Substitutions in a nanobody against an archaeal protein

The target is the Thil AANH domain-containing protein from a Candidatus Woesearchaeota archaeon.

Target sequence: MHKALCLISGGYDSPVASSIIKERFEPIALHFSIQPFTDSKPELKTKNICKLLGIKKIYVISAGKLFAEIVNKCNHRYYYVLSKRLMLRIAEKIARKERCSFIVTGESLGQVSSQTLDNLTLIDKAAKLTVLRPLLAYDKNEIISMSKDLCLYEISTGPEVCDRLGPKNPKTRCNEKSIKEEERKLSIPNLVSNGVKNAKCEYIH

Starting nanobody, numbered sequentially along the chain: QVQLVESGGGLVQAGGSLRLSCAASGSISNIIFEGWYRQAPGKQRELVAAISFLGRINYADSVKGRFTLSRDNAKNTVYLQMNSLKPEDTAVYYCNVYNRGTYWGQGTQVTVSS

This is the structural model for those sequences.
């Protein structure tokens, strides 16, 4: 069975996406922790979700400093696109190490103002490995219903961690030139290397 | 109920080319990806090429540079152009459309003689 690297947060979207994918692919989880900007609850929630889903391997990355560098050096309105592009670059390195055929996210269109088709296309281009978005065309109520049917809703509820670093007025339609200009303010290879170095692999029993 | 209809398989000499087609008989919603798998005798079914909703194409390492996946949305058809065929490419090729469920074609035999 082909493997897929599933990006899992403490919210309900990515666990539902991972549940769909596990029917056809062997899932390996990846969680980006942004402590100290949060407590440890999102990481603990993610590990419990993995146990419930039968996902036996998880990578946890301490990414708080990486995302803070984006906030400090770049136009804050681009934060969501820039941070998600960085996450995919790091995820691709781990996916190659684990010989995954795909990366999986819980992204859907229009769920938040930054999840537009234009922005998702720019995010997608950050990795050469194909990203699967099983929930892309589902609306919020459909995703919540699936989460409840899978008994994931209650364990998954709580604020999403990434929004605490995000802007109040995010750019809803980024263009490639602007994103590349913002990325020139960063050392992307160093951020990716540090993210991979900070990855801890754990087994869930 | 949607059916996937495959065509274009056959016998070809090494170095030759084949073009596989997969036409869907109706609409399939919420597609995660679509593409081709293959299965050689005694081996597990493996991914050959797939295209995601956003248009990203993934190829198996063994076929990169030789195979080209394309999609004709007007005909609701996915194509696999297979060039520089090798005996190792001999397999049954399956069209696949993946959503919450999955759809498989019947399979088409590709045989590459040395």
């Amino acid at each position: 069975m082909h493997k897929a690297l599933c990006l899992i947060s403490g919210g309900y979207d990515s666990p539902v996406a991972s549940s769909i994918i596990k029917e056809r692919f062997e899932p390996i989880a990846l969680h980006f922790s942004i402590q100290p900007f949060t407590d440890s609850k999102p990481e603990l929630k993610t590990k419990n979700i993995c146990k419930l889903l039968g996902i036996k391997k998880i990578y946890v990355i301490s990414a708080g400093k990486l995302f803070a560098e984006i906030v400090n050096k770049c136009n804050h309105r681009y934060y969501y696109v820039l941070s998600k592009r960085l996450m995919l670059r790091i995820a691709e390195k781990i996916a190659r190490k684990e010989r995954c055929s795909f990366i999986v996210t819980g992204e859907s269109l229009g769920q938040v103002s930054s999840q537009t088709l234009d922005n998702l296309t720019l995010i997608d281009k950050a990795a050469k490995l194909t990203v699967l978005r099983p929930l892309l065309a589902y609306d919020k109520n459909e995703i919540i219903s699936m989460s409840k049917d899978l008994c994931l809703y209650e364990i998954s509820t709580g604020p999403e961690v990434c929004d605490r670093l995000g802007p109040k007025n995010p750019k809803t339609r980024c263009n490639e030139k602007s994103i590349k200009e913002e990325e020139r303010k960063l050392s992307i290879p160093n951020l990716v290397s540090n993210g991979v170095k900070n990855a801890k692999c754990e087994y869930i029993h | 109920q949607v059916q996937l209809v495959e065509s274009g398989g056959g016998l070809v000499q090494a170095g030759g080319s084949l073009r596989l087609s997969c036409a869907a008989s109706g609409s399939i919603s919420n597609i995660i990806f679509e593409g081709w798998y293959r299965q050689a005798p005694g081996k597990q079914r493996e991914l050959v090429a797939a295209i995601s909703f956003l248009g990203r194409i993934n190829y198996a390492d063994s076929v990169k540079g030789r195979f080209t996946l394309s999609r004709d949305n007007a005909k609701n058809t996915v194509y696999l152009q297979m060039n520089s065929l090798k005996p190792e490419d001999t397999a049954v090729y399956y069209c696949n459309v993946y959503n919450r469920g999955t759809y498989w074609g019947q399979g088409t035999q590709v045989t590459v003689s040395s």

All structures and changes in binding described here are predicted, and none is measured.

Q: Round 1 puts phenylalanine in place of the binder's Arg100, a CDR3 residue lying against the target's Tyr138 and Met146. What is the expected binding outcome?

A: Probably much diminished binding. The variant has no reliable placement on the target. A rigid ring may be unable to follow the path of arginine's long, flexible chain. The starting design remains the parent, the best design so far, on which each round builds.

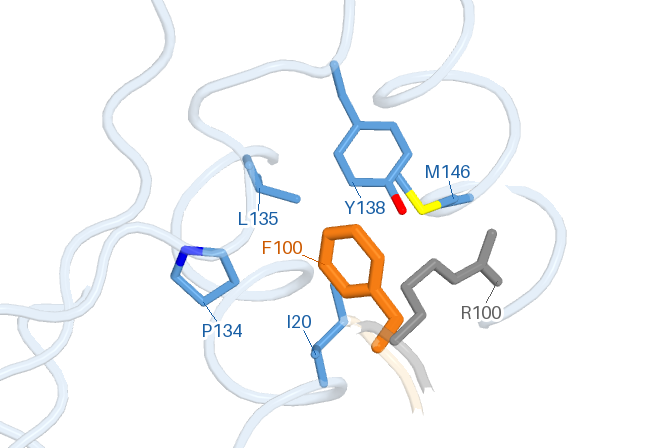
Phenylalanine in place of Arg100, overlaid on the parent's pose near Tyr138 and Met146, with the old side chain gray, the new one orange and target residues blue. In every panel, a dashed line is a polar contact in that particular model; a bond that most other predictions lack is treated as absent in the text.

Q: Arg56 in CDR2 forms a salt bridge with the target's Asp124, hydrogen-bonds to the backbone of Asp124 and Ala127, and touches Thr130. With isoleucine in its place, how well is the binder predicted to bind?

A: Probably far less well than before, and its position becomes uncertain. Isoleucine's side chain offers neither charge nor hydrogen bond donors, which likely removes an anchor.

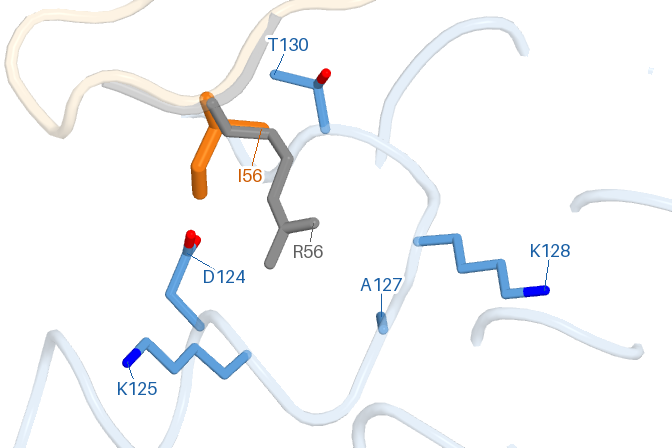
Isoleucine in place of Arg56, overlaid on the parent's pose near the target's Asp124, Ala127 and Thr130.

Q: Asn30 in CDR1 rests against the target's Tyr138. Is tyrosine in place of Asn30 a predicted gain, a loss, or neutral?

A: Neutral, so the parent stays. Tyr30 hydrogen-bonds to the target's Arg133 backbone and meets Leu136 and Ala137, while binder Tyr98 gains contact with Ile20. These gains may be offset by contacts lost at the binder's Phe33, Arg56 and Asn58.

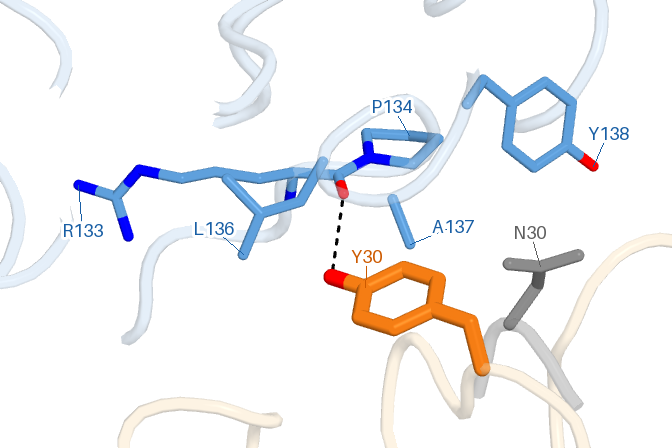
Tyrosine in place of Asn30, with the target's Arg133, Leu136, Ala137 and Tyr138.

Q: Leu54 in CDR2 sits against the target's Leu120 and Asp124. Does asparagine in its place sacrifice predicted binding strength?

A: Yes, a great deal, and no dependable binding arrangement emerges. Asparagine is similar in size but polar, so it is probably a poor partner for the greasy Leu120.

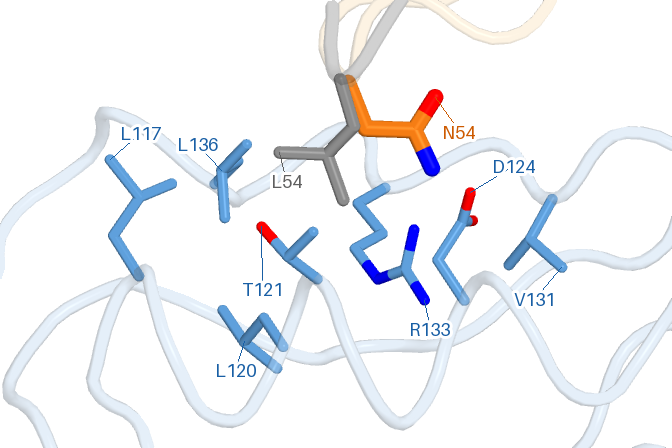
Asparagine in place of Leu54, overlaid on the parent's pose near the target's Leu120 and Asp124.

Q: Should I prioritize isoleucine in place of that same Leu54, the neighbor of the target's Leu120 and Asp124?

A: No, deprioritize it; predicted binding falls sharply and the docking is again uncertain. Isoleucine is just as hydrophobic but branches closer to the backbone. Together, the two substitutions suggest that this site needs leucine's shape as well as its nonpolar character.

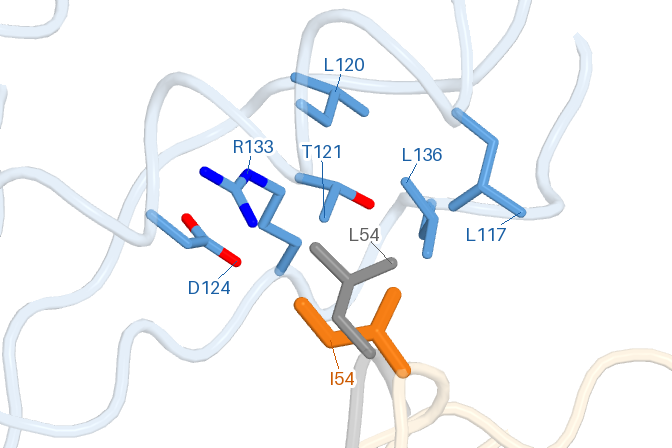
Isoleucine in place of Leu54, with the target's Leu117, Leu120 and Asp124.

Q: Asn58 in CDR2 touches the target's Thr130. What is the expected binding outcome of leucine in its place?

A: Probably much diminished binding, with no trustworthy pose. A polar amide may suit the surroundings of Thr130 better than a hydrocarbon does, though the parent's light contact hardly explains so large a drop.

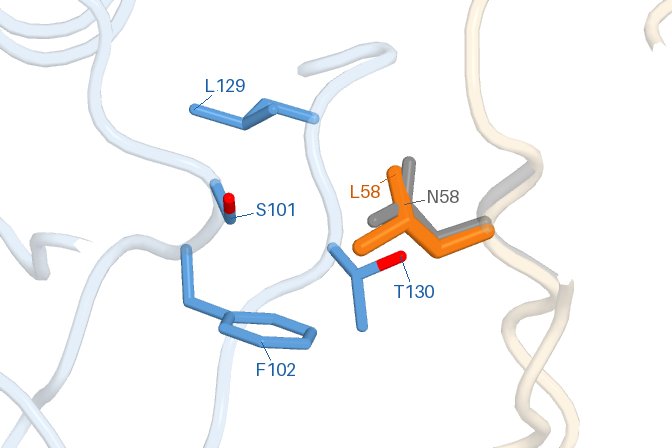
Leucine in place of Asn58, overlaid on the parent's pose near the target's Phe102 and Thr130.

Q: After lysine goes in place of Asn30, the CDR1 residue beside the target's Tyr138, how well is the binder expected to bind?

A: Probably far less well than before; it cannot be placed with confidence. Since tyrosine is tolerated here, the positive charge or flexibility is a likelier cause than size, but the contacts do not settle it.

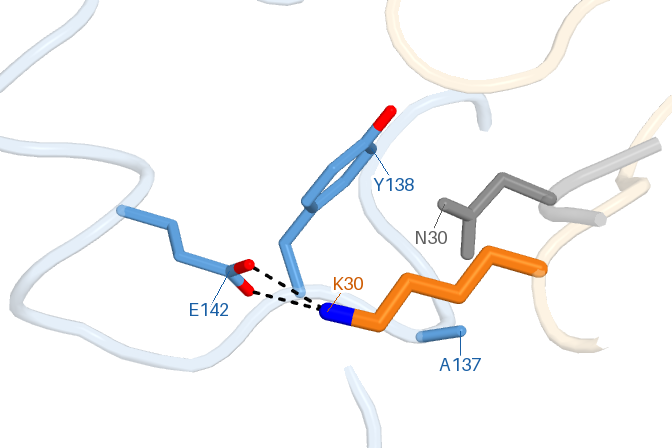
Lysine in place of Asn30, with the target's Ala137, Tyr138 and Glu142.

Q: Thr102 in CDR3 hydrogen-bonds to the target's Arg24. Is valine in its place a predicted gain, a loss, or neutral?

A: A large loss, leaving the binding geometry unresolved. Valine keeps threonine's shape but has a methyl where the hydroxyl was, which suggests that a polar group matters beside Arg24.

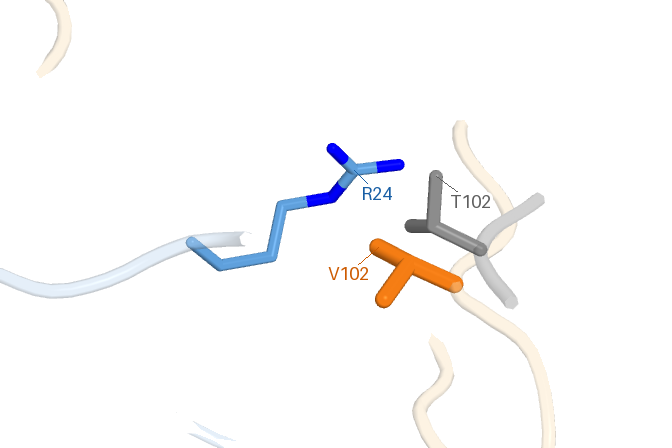
Valine in place of Thr102, beside the target's Arg24.

Q: Ser52 in CDR2 only grazes the target's Thr130 and Val131. Does isoleucine in its place sacrifice predicted binding strength?

A: Yes, heavily, and the variant finds no convincing fit. A residue with little contact may still have little room, and a bulky branched side chain could crowd the target or distort the loop.

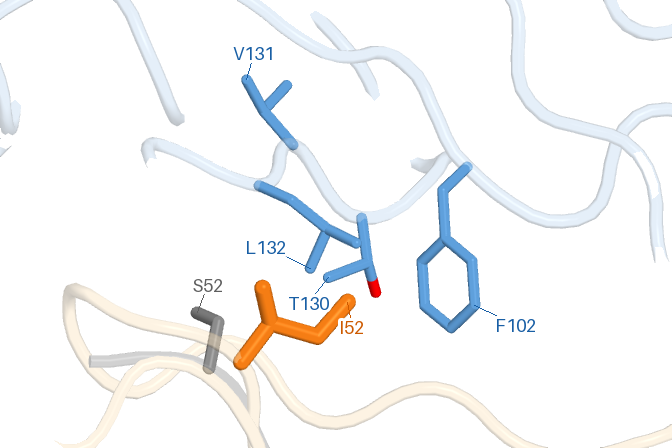
Isoleucine in place of Ser52, overlaid on the parent's pose near the target's Thr130 and Val131.

Q: Phe53 in CDR2 leans on the target's Leu136. Should I prioritize isoleucine in its place?

A: No particular reason; predicted binding is about unchanged, and the parent stays. Ile53 still meets Leu136, and binder Leu54 now touches the target's Arg133. The aromatic ring appears dispensable.

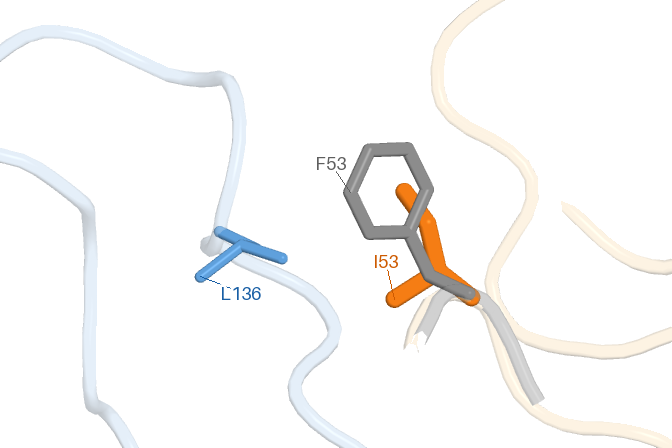
Isoleucine in place of Phe53, beside the target's Leu136.

Q: What is the expected binding outcome of serine in place of Phe53, the same residue that contacts the target's Leu136?

A: Probably improved binding, and this variant becomes the parent. Ser53 merely brushes the target's Arg133 and Leu136, but binder Leu54 now rests against both. A small side chain may let its neighbor settle in more fully. The gain comes even though binder Leu47 loses its contacts with His2, and Arg56 its contact with Thr130.

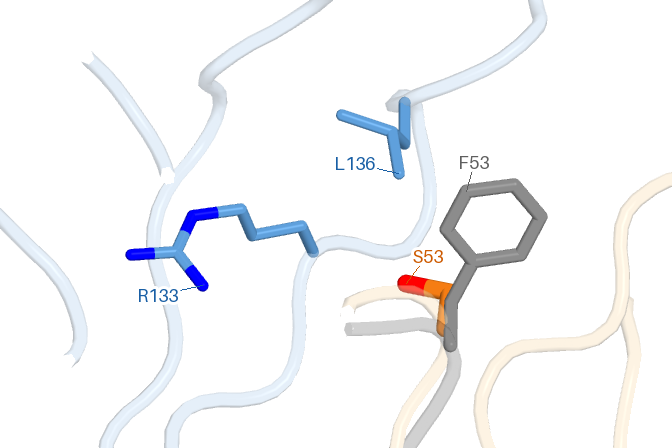
Serine in place of Phe53, with the target's Arg133 and Leu136.

Q: Phe33 in CDR1 sits against the target's Phe25, Phe102 and Leu132. With leucine in its place, how well is the binder predicted to bind?

A: Probably better than before, so Leu33 joins Ser53 in the parent. It keeps Phe102 and Leu132 but gives up Phe25. A smaller hydrophobic side chain may fit this patch more comfortably, although the contacts alone do not explain the gain.

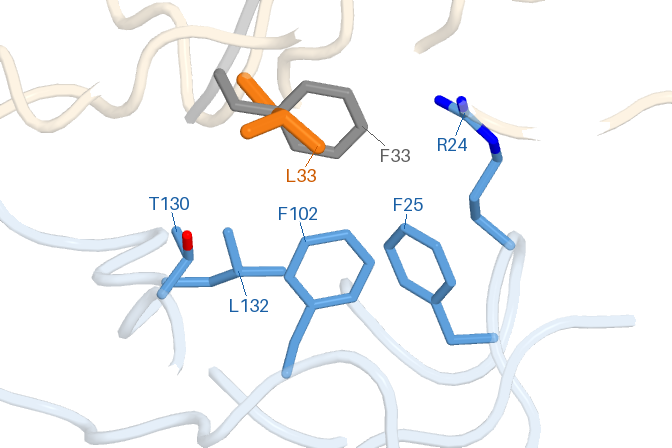
Leucine in place of Phe33, with the target's Phe25, Phe102 and Leu132.

Q: The parent's Leu33 contacts the target's Phe102 and Leu132. Is tyrosine in its place a predicted gain, a loss, or neutral?

A: A loss, and Leu33 stays. Tyr33 keeps both contacts, reaches Phe25 and hydrogen-bonds to Arg24, while binder Arg56 and Asn58 add interactions with Asp124 and Thr130. However, binder Tyr37 loses its hydrogen bond to Arg24, and Arg100 leaves Met146. Both aromatic residues fare worse than leucine here, so a ring may be too bulky.

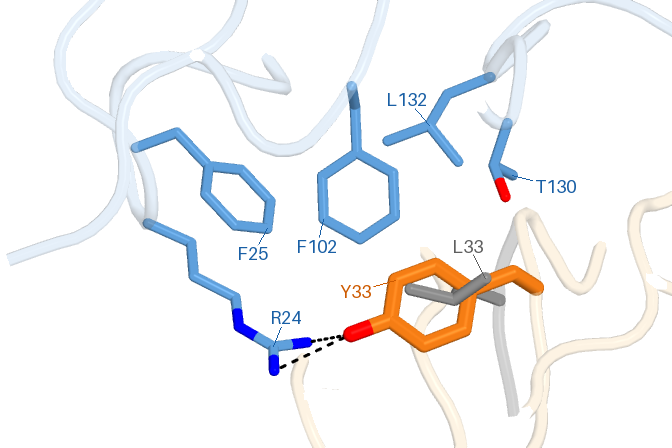
Tyrosine in place of Leu33, with the target's Arg24, Phe25, Phe102 and Leu132.

Q: Arg56 still holds the target's Asp124 by a salt bridge and hydrogen-bonds to the backbone of Asp124 and Ala127. Does proline in its place sacrifice predicted binding strength?

A: Yes, severely. Pro56 makes no lasting contact with the target. Binder Leu54 also loses Asp124 and Arg133, and Asn30 loses Tyr138. As with isoleucine, the missing charge and hydrogen bonds are the likely cause, and proline may also distort CDR2.

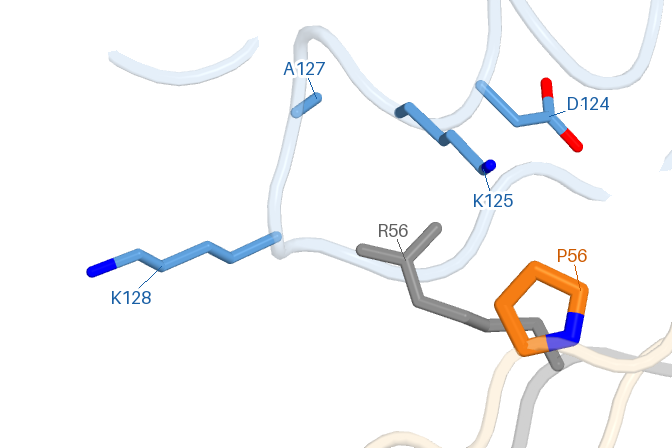
Proline in place of Arg56, with the target's Asp124, Lys125 and Ala127.

Q: Tyr98 in CDR3 hydrogen-bonds to the target's Ile20 backbone and lies against Arg24 and Phe25. Should I prioritize leucine in its place?

A: Yes, prioritize it; predicted binding rises greatly, and Leu98 enters the parent. It keeps Arg24 and Phe25 without the bond to Ile20. Binder Thr102 now nestles against Arg24 and Asn58 hydrogen-bonds to the target's Lys128 backbone, while binder Tyr37 and Asn96 lose hydrogen bonds to Arg24. The compact side chain may allow a better overall seating that outweighs those bonds.

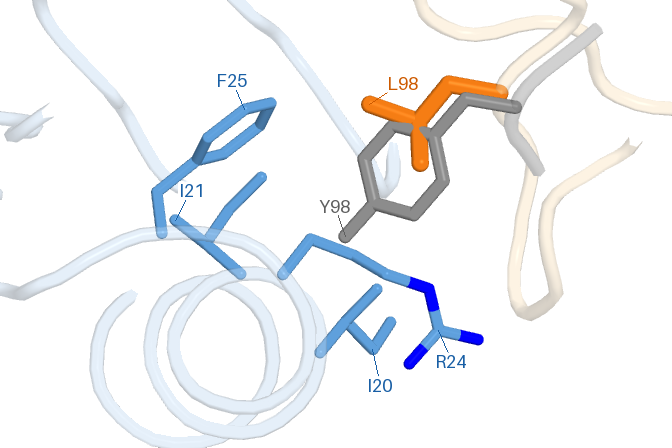
Leucine in place of Tyr98, with the target's Ile20, Arg24 and Phe25.

Q: Gly101 in CDR3 has only marginal contact with the target's Arg24. What is the expected binding outcome of serine in its place?

A: Probably unchanged binding, so the parent keeps glycine. Ser101 also just skims Arg24, and apparently adds neither a useful interaction nor a clash.

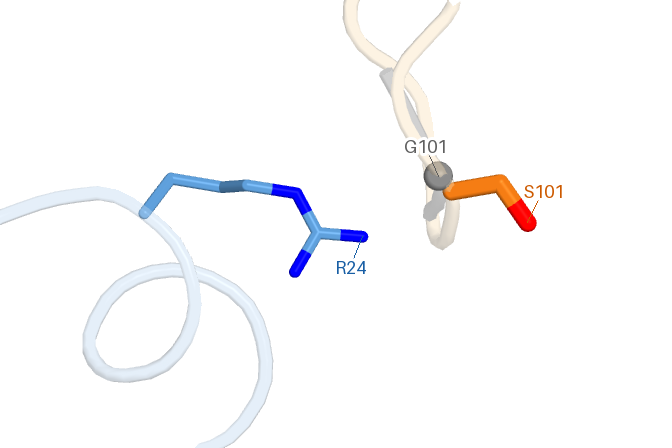
Serine in place of Gly101, beside the target's Arg24.

The best design carries leucine in place of Phe33, serine in place of Phe53 and leucine in place of Tyr98. It is predicted to bind far better than the start, and its interface is modelled with confidence.

Final sequence: QVQLVESGGGLVQAGGSLRLSCAASGSISNIILEGWYRQAPGKQRELVAAISSLGRINYADSVKGRFTLSRDNAKNTVYLQMNSLKPEDTAVYYCNVLNRGTYWGQGTQVTVSS

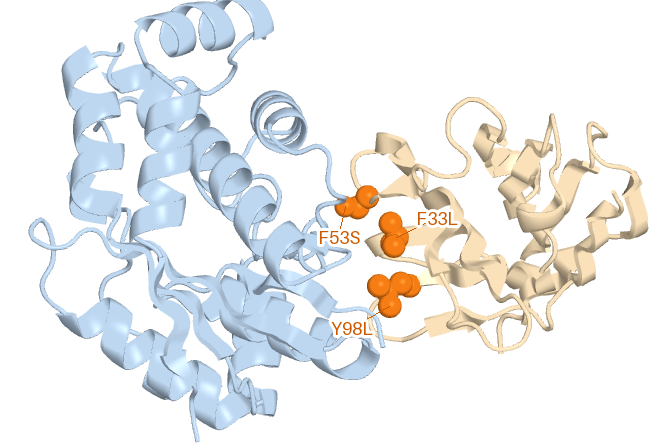
The final complex, with the target pale blue, the binder pale orange and side chains that differ from the start as orange spheres.

Against this target, the predictions favor medium-sized hydrophobic side chains on the nonpolar patches. Binder Leu33 and the untested Ile32 cover the target's Phe102, Leu132 and Pro134, while Leu98 meets Arg24 and Phe25. Binder Leu54 lies against Leu120, Asp124, Arg133 and Leu136, and is best flanked by small serines at 52 and 53.

They also favor keeping the binder's charged and polar residues: Arg56 at the target's Asp124 and Ala127, Asn58 at Lys128 and Thr130, Arg100 near Ile20, Arg24 and Met146, and Thr102 beside Arg24. Binder position 30, by Tyr138, accepts asparagine or tyrosine, and 101 accepts glycine or serine.

The predictions argue against aromatic rings at binder positions 33, 98 and 100, isoleucine at 52, isoleucine or asparagine at 54, lysine at 30, and nonpolar replacements at 56, 58 and 102.